Researcher: One arginine, on a loop of the target, has aromatic, aliphatic and charged binder side chains gathered around it. The target is the SseB protein N-terminal domain-containing protein from Longimycelium tulufanense, and the design is a 94-residue minibinder.

Target sequence: MAAAAFARSRRSRTVEQFRRRAVLVIVSTDQRPLIYTARRRRWVIAYSTARLVHGTHRVAAMTGAVLLRRIPPTVGIVLDPGWPHQTILHRGRKPRRAAQPAPVRWAA

Starting binder: MNKKPILRLLNKYSREARKEFKNDKEFLKFFERQKKKFVKIIRKSKKVTEKSVRAFESSLFRGARSLKSGLFPSLIIFLILFVAEIKKFLSRPD

Folding the sequences together gives this model.
């Protein structure tokens, strides 16, 4: 019981730290975050600095707080994928009845 | 240590990889090779250490980036989730 509560507390601190960070988010030409599917979940990708952006993807700068407001709560965040410090940001508890996610109009 | 839960995790991810990446035979072959490598590490070691998992992680992502499709975000995310499951499981004391 104590270990589970501790684990949830640590995740909350990680998300709070992320909210304050400026990140580069992979976006479509319409500047909307691209959504990727893996393990039957939806994800967005963010980078902590421009040097870490792999490939030719278009990115947009925003804070973690702005990103979290722009994506449905069921969409997770992968920070710096492919680099040794890569991190999965688990969002908090899913809403009991989540608002319907915005239609996916983002290019993959 | 009890190896059954780790082996079930590996088999679960093999099944999911075959579903999600059914048209990417190079990746599926690569993932099975990595699975076998990790099974060997588990069977050879009396204890699976954080150091051995980190070494496996480093080798895994280095190999993935050399694949033709290794730049695809869905593939990288899949591997990140795989490693994250291994790390959470193996960080428990017992």
């Amino acid at each position: 019981m104590a270990a589970a509560a501790f684990a949830r507390s640590r995740r909350s601190r990680t998300v709070e730290q992320f909210r304050r960070r400026a990140v580069l988010v992979i976006v479509s030409t319409d500047q909307r975050p691209l959504i990727y599917t893996a393990r039957r979940r939806r994800w967005v990708i963010a980078y902590s600095t421009a040097r870490l952006v792999h490939g030719t993807h278009r990115v947009a700068a925003m804070t973690g707080a702005v990103l979290l407001r722009r994506i449905p709560p069921t969409v997770g965040i992968v920070l710096d994928p492919g680099w040794p410090h890569q991190t999965i940001l688990h969002r908090g508890r899913k809403p009991r009845r989540a608002a319907q996610p915005a239609p996916v109009r983002w290019a993959a | 240590m009890n190896k059954k839960p780790i082996l079930r995790l590996l088999n679960k991810y093999s099944r999911e990889a075959r579903k999600e990446f059914k048209n990417d035979k190079e990746f599926l072959k690569f993932f099975e090779r990595q699975k076998k490598k990790f099974v060997k590490i588990i069977r050879k070691s009396k204890k699976v250490t954080e150091k051995s998992v980190r070494a496996f992680e480093s080798s895994l992502f280095r190999g993935a980036r050399s694949l033709k499709s290794g730049l695809f975000p869905s593939l990288i995310i899949f591997l990140i989730l795989f490693v994250a499951e291994i790390k959470k499981f193996l960080s428990r004391p017992d």

How do they meet?

Modeller: Every structure and binding effect I describe is computed, not measured. That arginine is Arg39, approached by the binder's helices 1 and 4. Helix 4 also covers a largely hydrophobic patch on the target's strands, made of Tyr36, Ala38, Trp43, Ile45, Val78 and Ile88. Each trial makes a replacement in the parent sequence, meaning the best design so far.

Researcher: With Y13Q, is binding tightened or loosened?

Modeller: Seemingly neither, in the prediction, so the parent sequence stays. Tyr13, in binder helix 1, lies against the target's Arg39 and hydrogen-bonds to it. Glutamine keeps a hydrogen bond but gives up the packing. The binder's Glu16 also loses touch with Arg39, while its Lys12 no longer holds a positive charge nearby, so losses and relief may cancel.

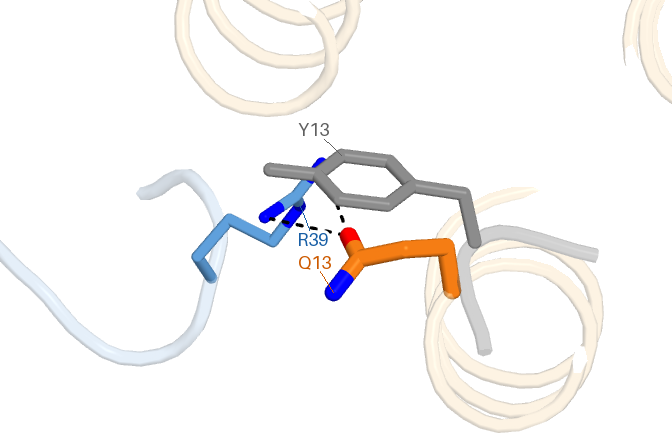
Y13Q beside target Arg39, with the old side chain gray, the new one orange and the target blue. Only one of the repeated predictions is pictured each time, with dashes for its possible hydrogen bonds; the discussion ignores those that don't recur across predictions.

Researcher: Is F78W bad news for binding?

Modeller: No, it's predicted to be good news, and it enters the parent sequence. Either ring at this helix 4 position rests against the target's Arg39. Elsewhere, binder Glu16 gains a salt bridge to that arginine, while binder Glu20 loses its hydrogen bond to the arginine's backbone. The benefit may therefore be indirect, coming through the new charge pair.

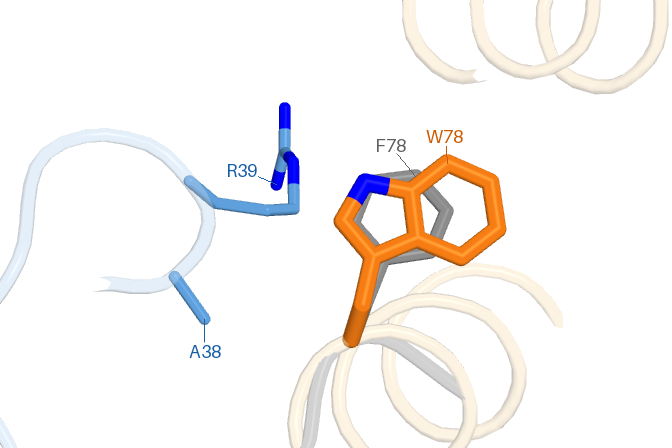
F78W with target Ala38 and Arg39.

Researcher: I76W would impair recognition of the target. True?

Modeller: True, recognition is predicted to suffer, so Ile76 stays. From helix 4 it touches the target's loop residue Pro81. Tryptophan reaches Gly82 as well, but binder Ile77 loses contact with target Val78, and binder Trp78 with Arg39. The bulky ring may disturb how the helix sits.

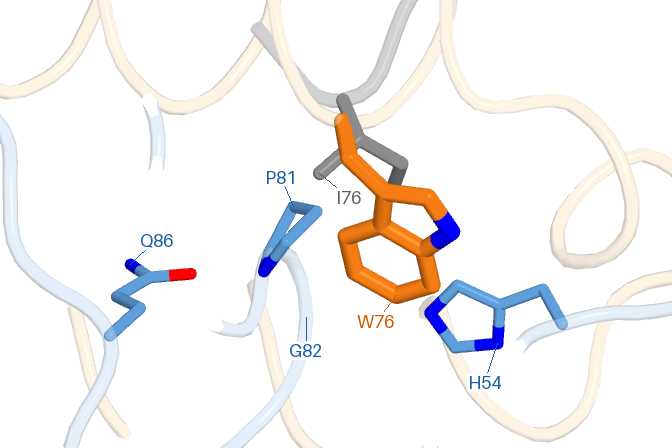
I76W with target His54, Pro81, Gly82 and Gln86.

Researcher: Would you expect E16K to help the binder engage?

Modeller: No, I'd expect it to hinder engagement, and it is dropped. Glu16, in helix 1, forms the salt bridge with the target's Arg39, and with lysine there the binder cannot be placed reliably. Putting a positive charge next to the arginine plausibly turns attraction into repulsion.

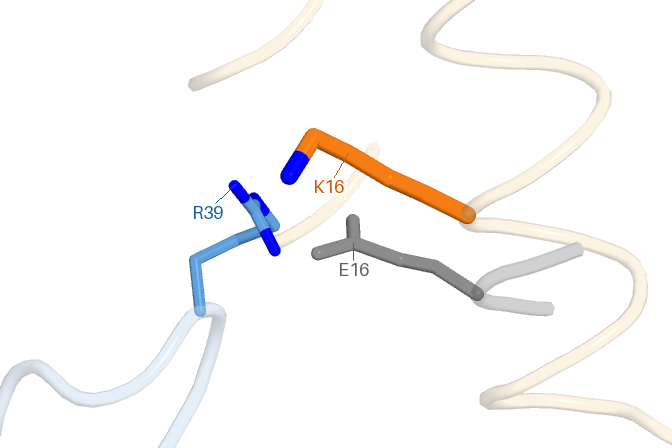
E16K with target Arg39.

Researcher: Does E16S improve affinity?

Modeller: No, predicted affinity is steady, and the parent sequence keeps Glu16. Serine trades the salt bridge for a hydrogen bond to the target's Arg39, and binder Glu20 regains its bond to that residue's backbone. A neutral polar partner apparently serves here, where a positive one does not.

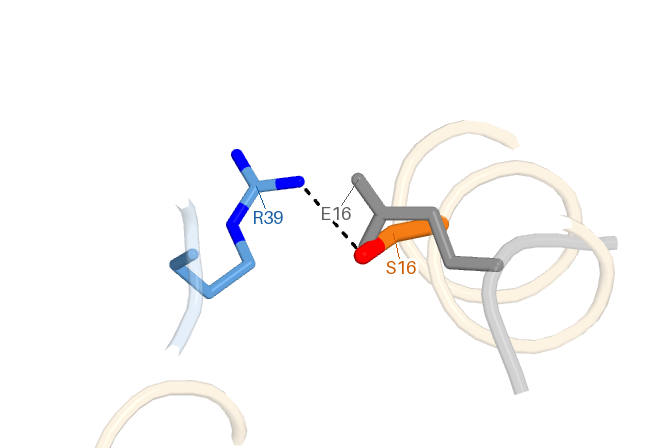
E16S with target Arg39.

Researcher: What's the verdict on L81P?

Modeller: Unfavourable, with weaker predicted binding, so Leu81 remains. This helix 4 leucine nestles against the target's Ala38, Arg39 and Trp43, whereas the proline variant has no dependable binding arrangement. Proline lacks both leucine's reach and the backbone NH that a helix uses, so it could harm the packing and the helix together.

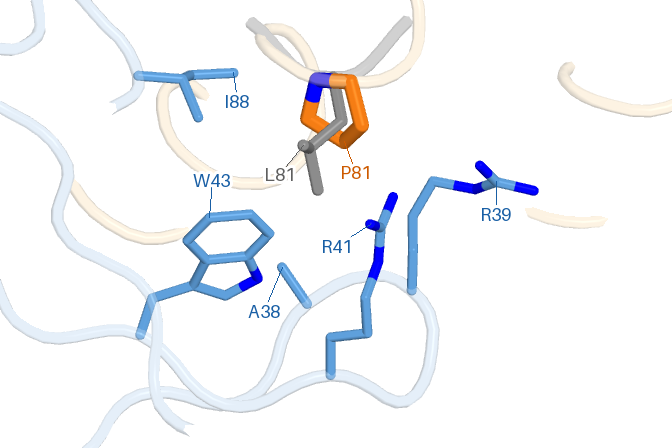
L81P laid onto the earlier design's pose, with target Ala38, Arg39, Arg41, Trp43 and Ile88.

Researcher: Does E20F tighten binding or loosen it?

Modeller: Neither, by the look of the prediction, and it isn't carried forward. In this parent sequence, Glu20 of helix 1 only grazes the target's Arg39. Phenylalanine finds no lasting partner, although the binder shifts position. There seems to be little to lose here, and little for a ring to gain.

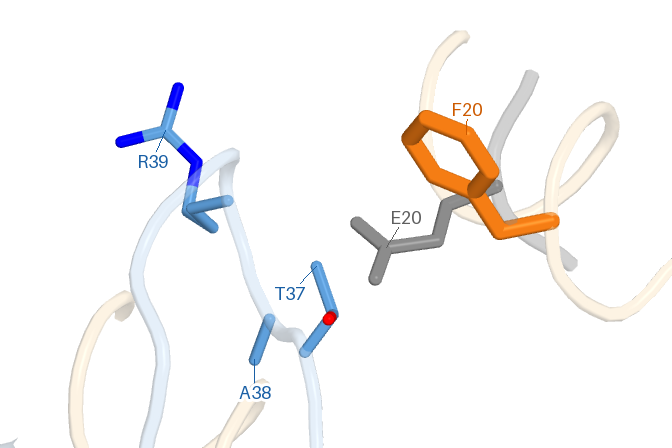
E20F with target Thr37, Ala38 and Arg39.

Researcher: Is I77S bad news for binding?

Modeller: Yes, very bad news: predicted binding is far weaker, and Ile77 stays. It projects from helix 4 into the target's strand patch, among Tyr36, Ala38, Trp43, Ile45 and Val78. With serine, no trustworthy placement emerges. A small polar group would presumably leave that greasy surface poorly covered.

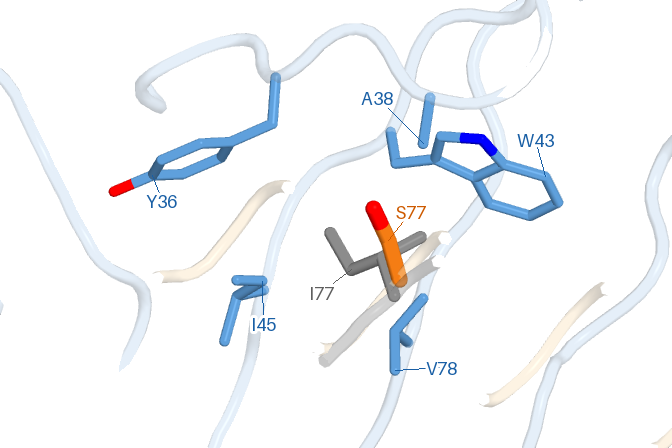
I77S laid onto the earlier design's pose, with target Tyr36, Ala38, Trp43, Ile45 and Val78.

Researcher: I76Y would impair recognition. True?

Modeller: Not true; modelled recognition holds steady, and the parent sequence is unchanged. Tyrosine keeps isoleucine's contact with target Pro81 and adds His54 and Gly82. Binder Phe61 and Pro73 pick up target Gly82 and Ile26 respectively, while binder Trp78 leaves Arg39. Touching more of the target evidently need not help. Trp78 loses the same contact with I76W, so that loss alone is unlikely to explain tryptophan's penalty.

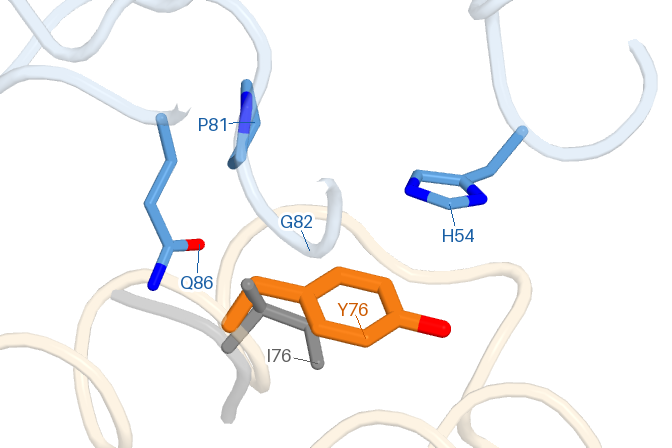
I76Y with target His54, Pro81, Gly82 and Gln86.

Researcher: Would you expect I77Y to help engagement?

Modeller: No, it is predicted to hinder it severely, and it is discarded. Isoleucine's fit among the target's Tyr36, Trp43 and their neighbours gives way to an uncertain docking position. Since small serine and large tyrosine both fare so poorly, I infer that this spot favors a compact, nonpolar shape.

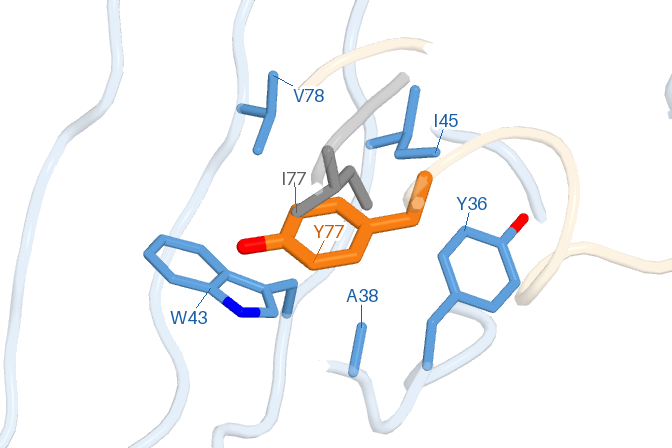
I77Y with target Tyr36, Ala38, Trp43, Ile45 and Val78.

Researcher: Tell me whether A84E improves affinity.

Modeller: Yes, computed affinity improves, and Glu84 joins the parent sequence. Alanine at this helix 4 position makes no consistent contact. The longer glutamate reaches the target's His90, leaning on it and forming a hydrogen bond, which probably adds a useful polar attachment beside the hydrophobic patch.

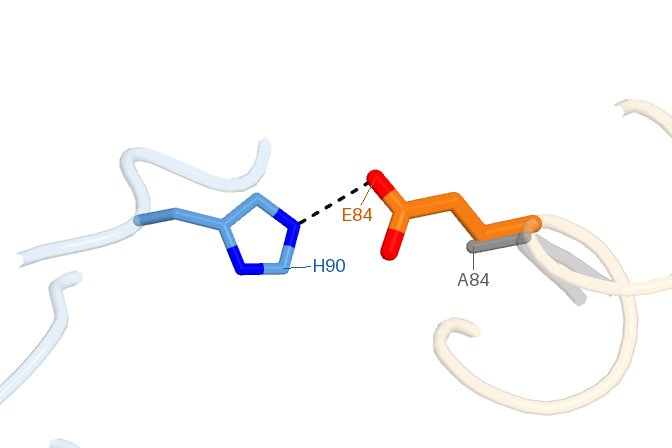
A84E with target His90.

Researcher: And the verdict on E84K?

Modeller: Unfavourable, with weaker modelled binding, so Glu84 is kept. Lysine loses the hydrogen bond and scarcely brushes the target's His90. Length alone seems insufficient: a carboxylate can accept a hydrogen bond from histidine, which lysine's charged amine cannot.

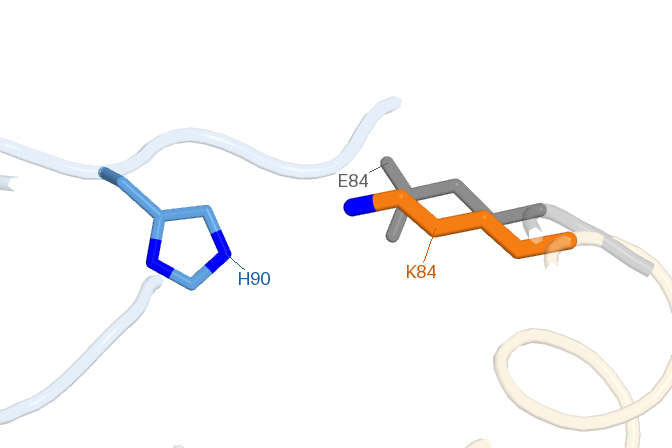
E84K with target His90.

Researcher: With L81G, is binding tightened or loosened?

Modeller: Greatly loosened, the prediction says, and Leu81 stays. Leucine here contacts the target's Ala38, Arg39, Trp43 and Ile88, while glycine only skims Arg39. The hydrogen bond from binder Ser74 to the backbone of target Thr37 also goes. New contacts, including a salt bridge from binder Glu85 to Arg39, don't make up the difference. Together with proline, this suggests that leucine's hydrophobic bulk matters, though both replacements can also weaken a helix.

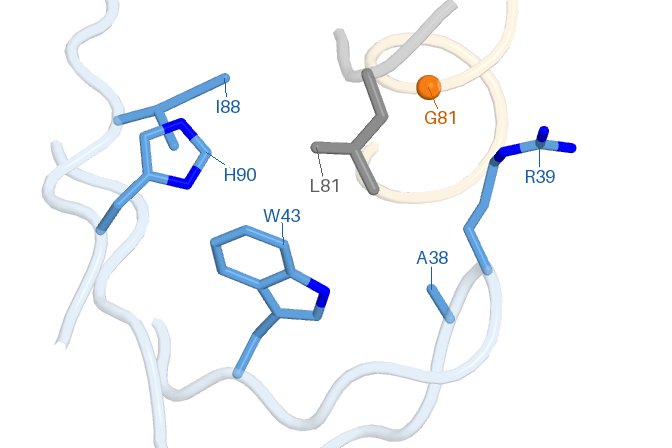
L81G with target Ala38, Arg39, Trp43, Ile88 and His90.

Researcher: Is P73V bad news for binding?

Modeller: Yes, as predicted it's bad news, and it isn't kept. Pro73, early in helix 4, sits against the target's Tyr36 and Ile45, and so does valine. The binder gains contacts with target His54 and Gly82, but its Ser74 loses the backbone hydrogen bond to Thr37. Proline's rigid ring may help position that neighbouring serine.

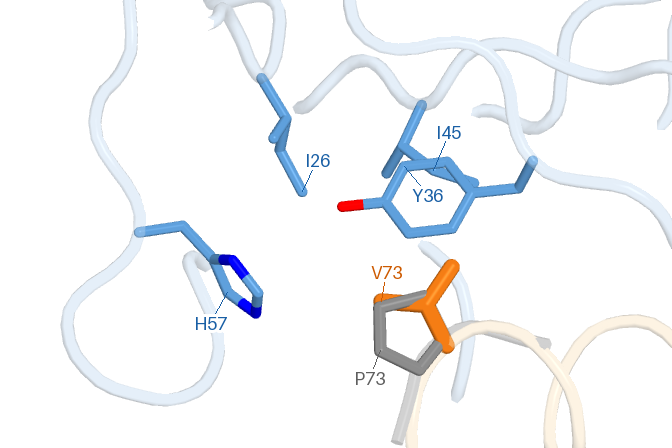
P73V with target Ile26, Tyr36, Ile45 and His57.

Researcher: Y13F would impair recognition. True?

Modeller: Not true; predicted recognition improves, and Phe13 goes into the parent sequence. Removing the hydroxyl removes the hydrogen bond to the target's Arg39, while the ring stays against it. Glutamine, which keeps the bond without the ring, makes no difference. Perhaps a polar group here costs more to strip of water than its bond repays, but the contacts alone don't explain the gain.

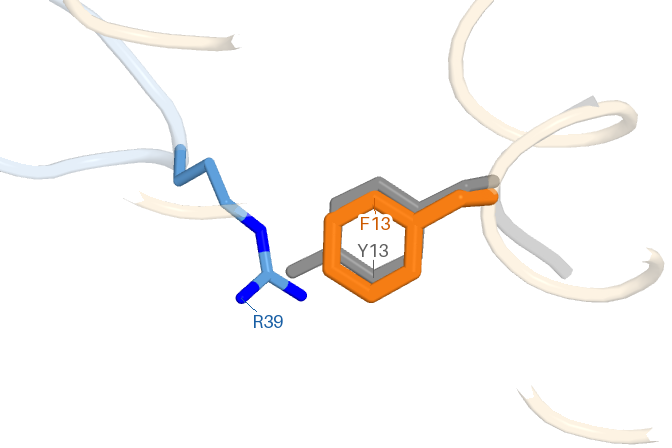
Y13F with target Arg39.

Researcher: On this parent sequence, would you expect I76W to help?

Modeller: No, it is again expected to hinder engagement, and is set aside. Tryptophan once more adds target Gly82 to the Pro81 contact, and this time binder Ser74 loses its bond to the backbone of target Thr37. Both trials with this ring cost contacts elsewhere on helix 4, suggesting it is too bulky.

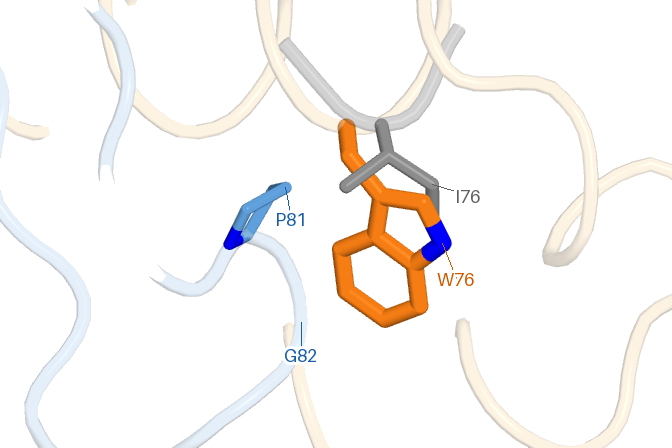
I76W with target Pro81 and Gly82.

Researcher: Does I80A improve affinity?

Modeller: Yes, predicted affinity improves, and the parent sequence takes Ala80. Isoleucine, on helix 4, presses on the target's Pro81, Gln86 and Ile88; alanine only lightly meets these and Val78. Binder Glu20 now contacts target Ala38 and bonds to the Arg39 backbone, and binder Phe61 moves from target Gln86 to Gly82. Against that, binder Trp78 leaves Arg39, and Glu84 loses its bond to target His90. The smaller side chain may let the binder settle better overall.

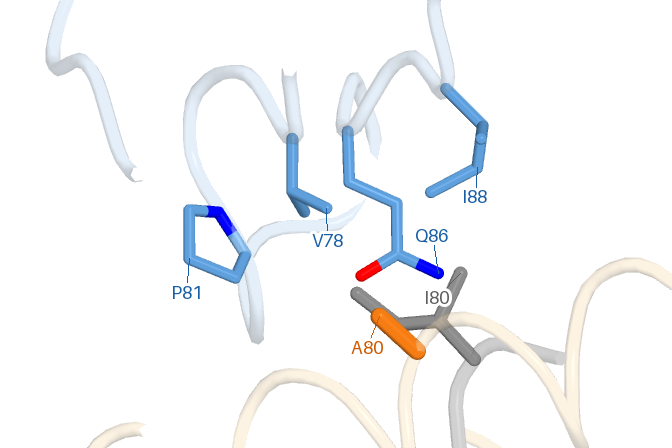
I80A with target Val78, Pro81, Gln86 and Ile88.

Researcher: What's the verdict on P5A?

Modeller: Neutral. Computed binding is unchanged, so Pro5 stays. Neither residue at this helix 1 position keeps in touch with the target, which probably explains the indifference.

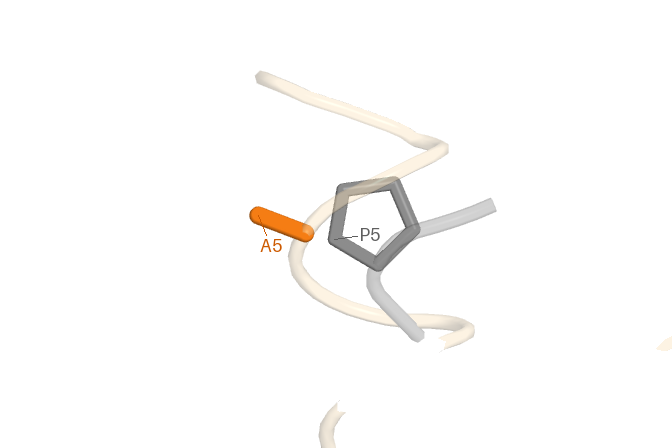
P5A, with no target residue near enough to be drawn.

Researcher: With F61I, is binding tightened or loosened?

Modeller: Loosened, by the look of the model, so Phe61 is retained. Both side chains reach from helix 3 to the target's Gly82. However, binder Leu71 loses target His54 and binder Leu81 loses Ala38, while binder Arg65 and Trp78 pick up His54 and Arg39 respectively. The flat ring may support the surrounding fit better than a branched chain does.

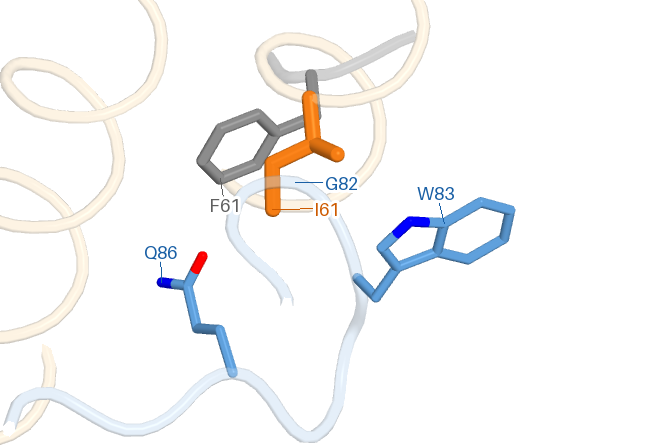
F61I with target Gly82, Trp83 and Gln86.

Researcher: Which design comes out best overall?

Modeller: The one carrying Y13F+F78W+I80A+A84E. It is predicted to bind far better than the start, and its interface is modelled with confidence.

Final binder: MNKKPILRLLNKFSREARKEFKNDKEFLKFFERQKKKFVKIIRKSKKVTEKSVRAFESSLFRGARSLKSGLFPSLIIWLALFVEEIKKFLSRPD

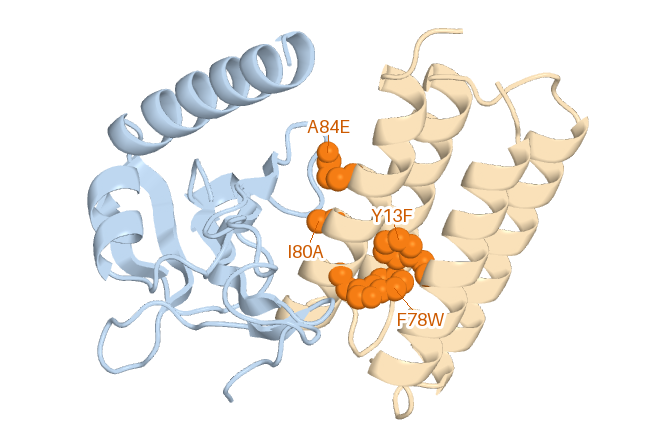
The whole final complex, with the target pale blue, the binder pale orange and the side chains that differ from the start as orange spheres.

Researcher: So what does this target want from a binder?

Modeller: The predictions favor a helix that sets aliphatic side chains on the target's strand patch, with binder Ile77 and Leu81 carrying the interface. Around them, they favor proline at binder position 73, an aromatic ring at 61 and a small residue at 80. Isoleucine or tyrosine suits 76. Binder Ser74's bond to the target backbone looks worth preserving, though no trial replaces that serine.

Near the target's Arg39, they favor phenylalanine at binder position 13 and glutamate or serine at 16. Tryptophan at 78 and glutamate at 84 each help when introduced, but their contacts change: in the final model Trp78 has no steady target partner, and Glu84 hydrogen-bonds to target Gln86 and rests on Ile88.

The predictions argue against lysine at binder positions 16 and 84, tryptophan at 76, valine at 73, isoleucine at 61 and proline at 81. They argue most strongly against serine or tyrosine at 77 and glycine at 81.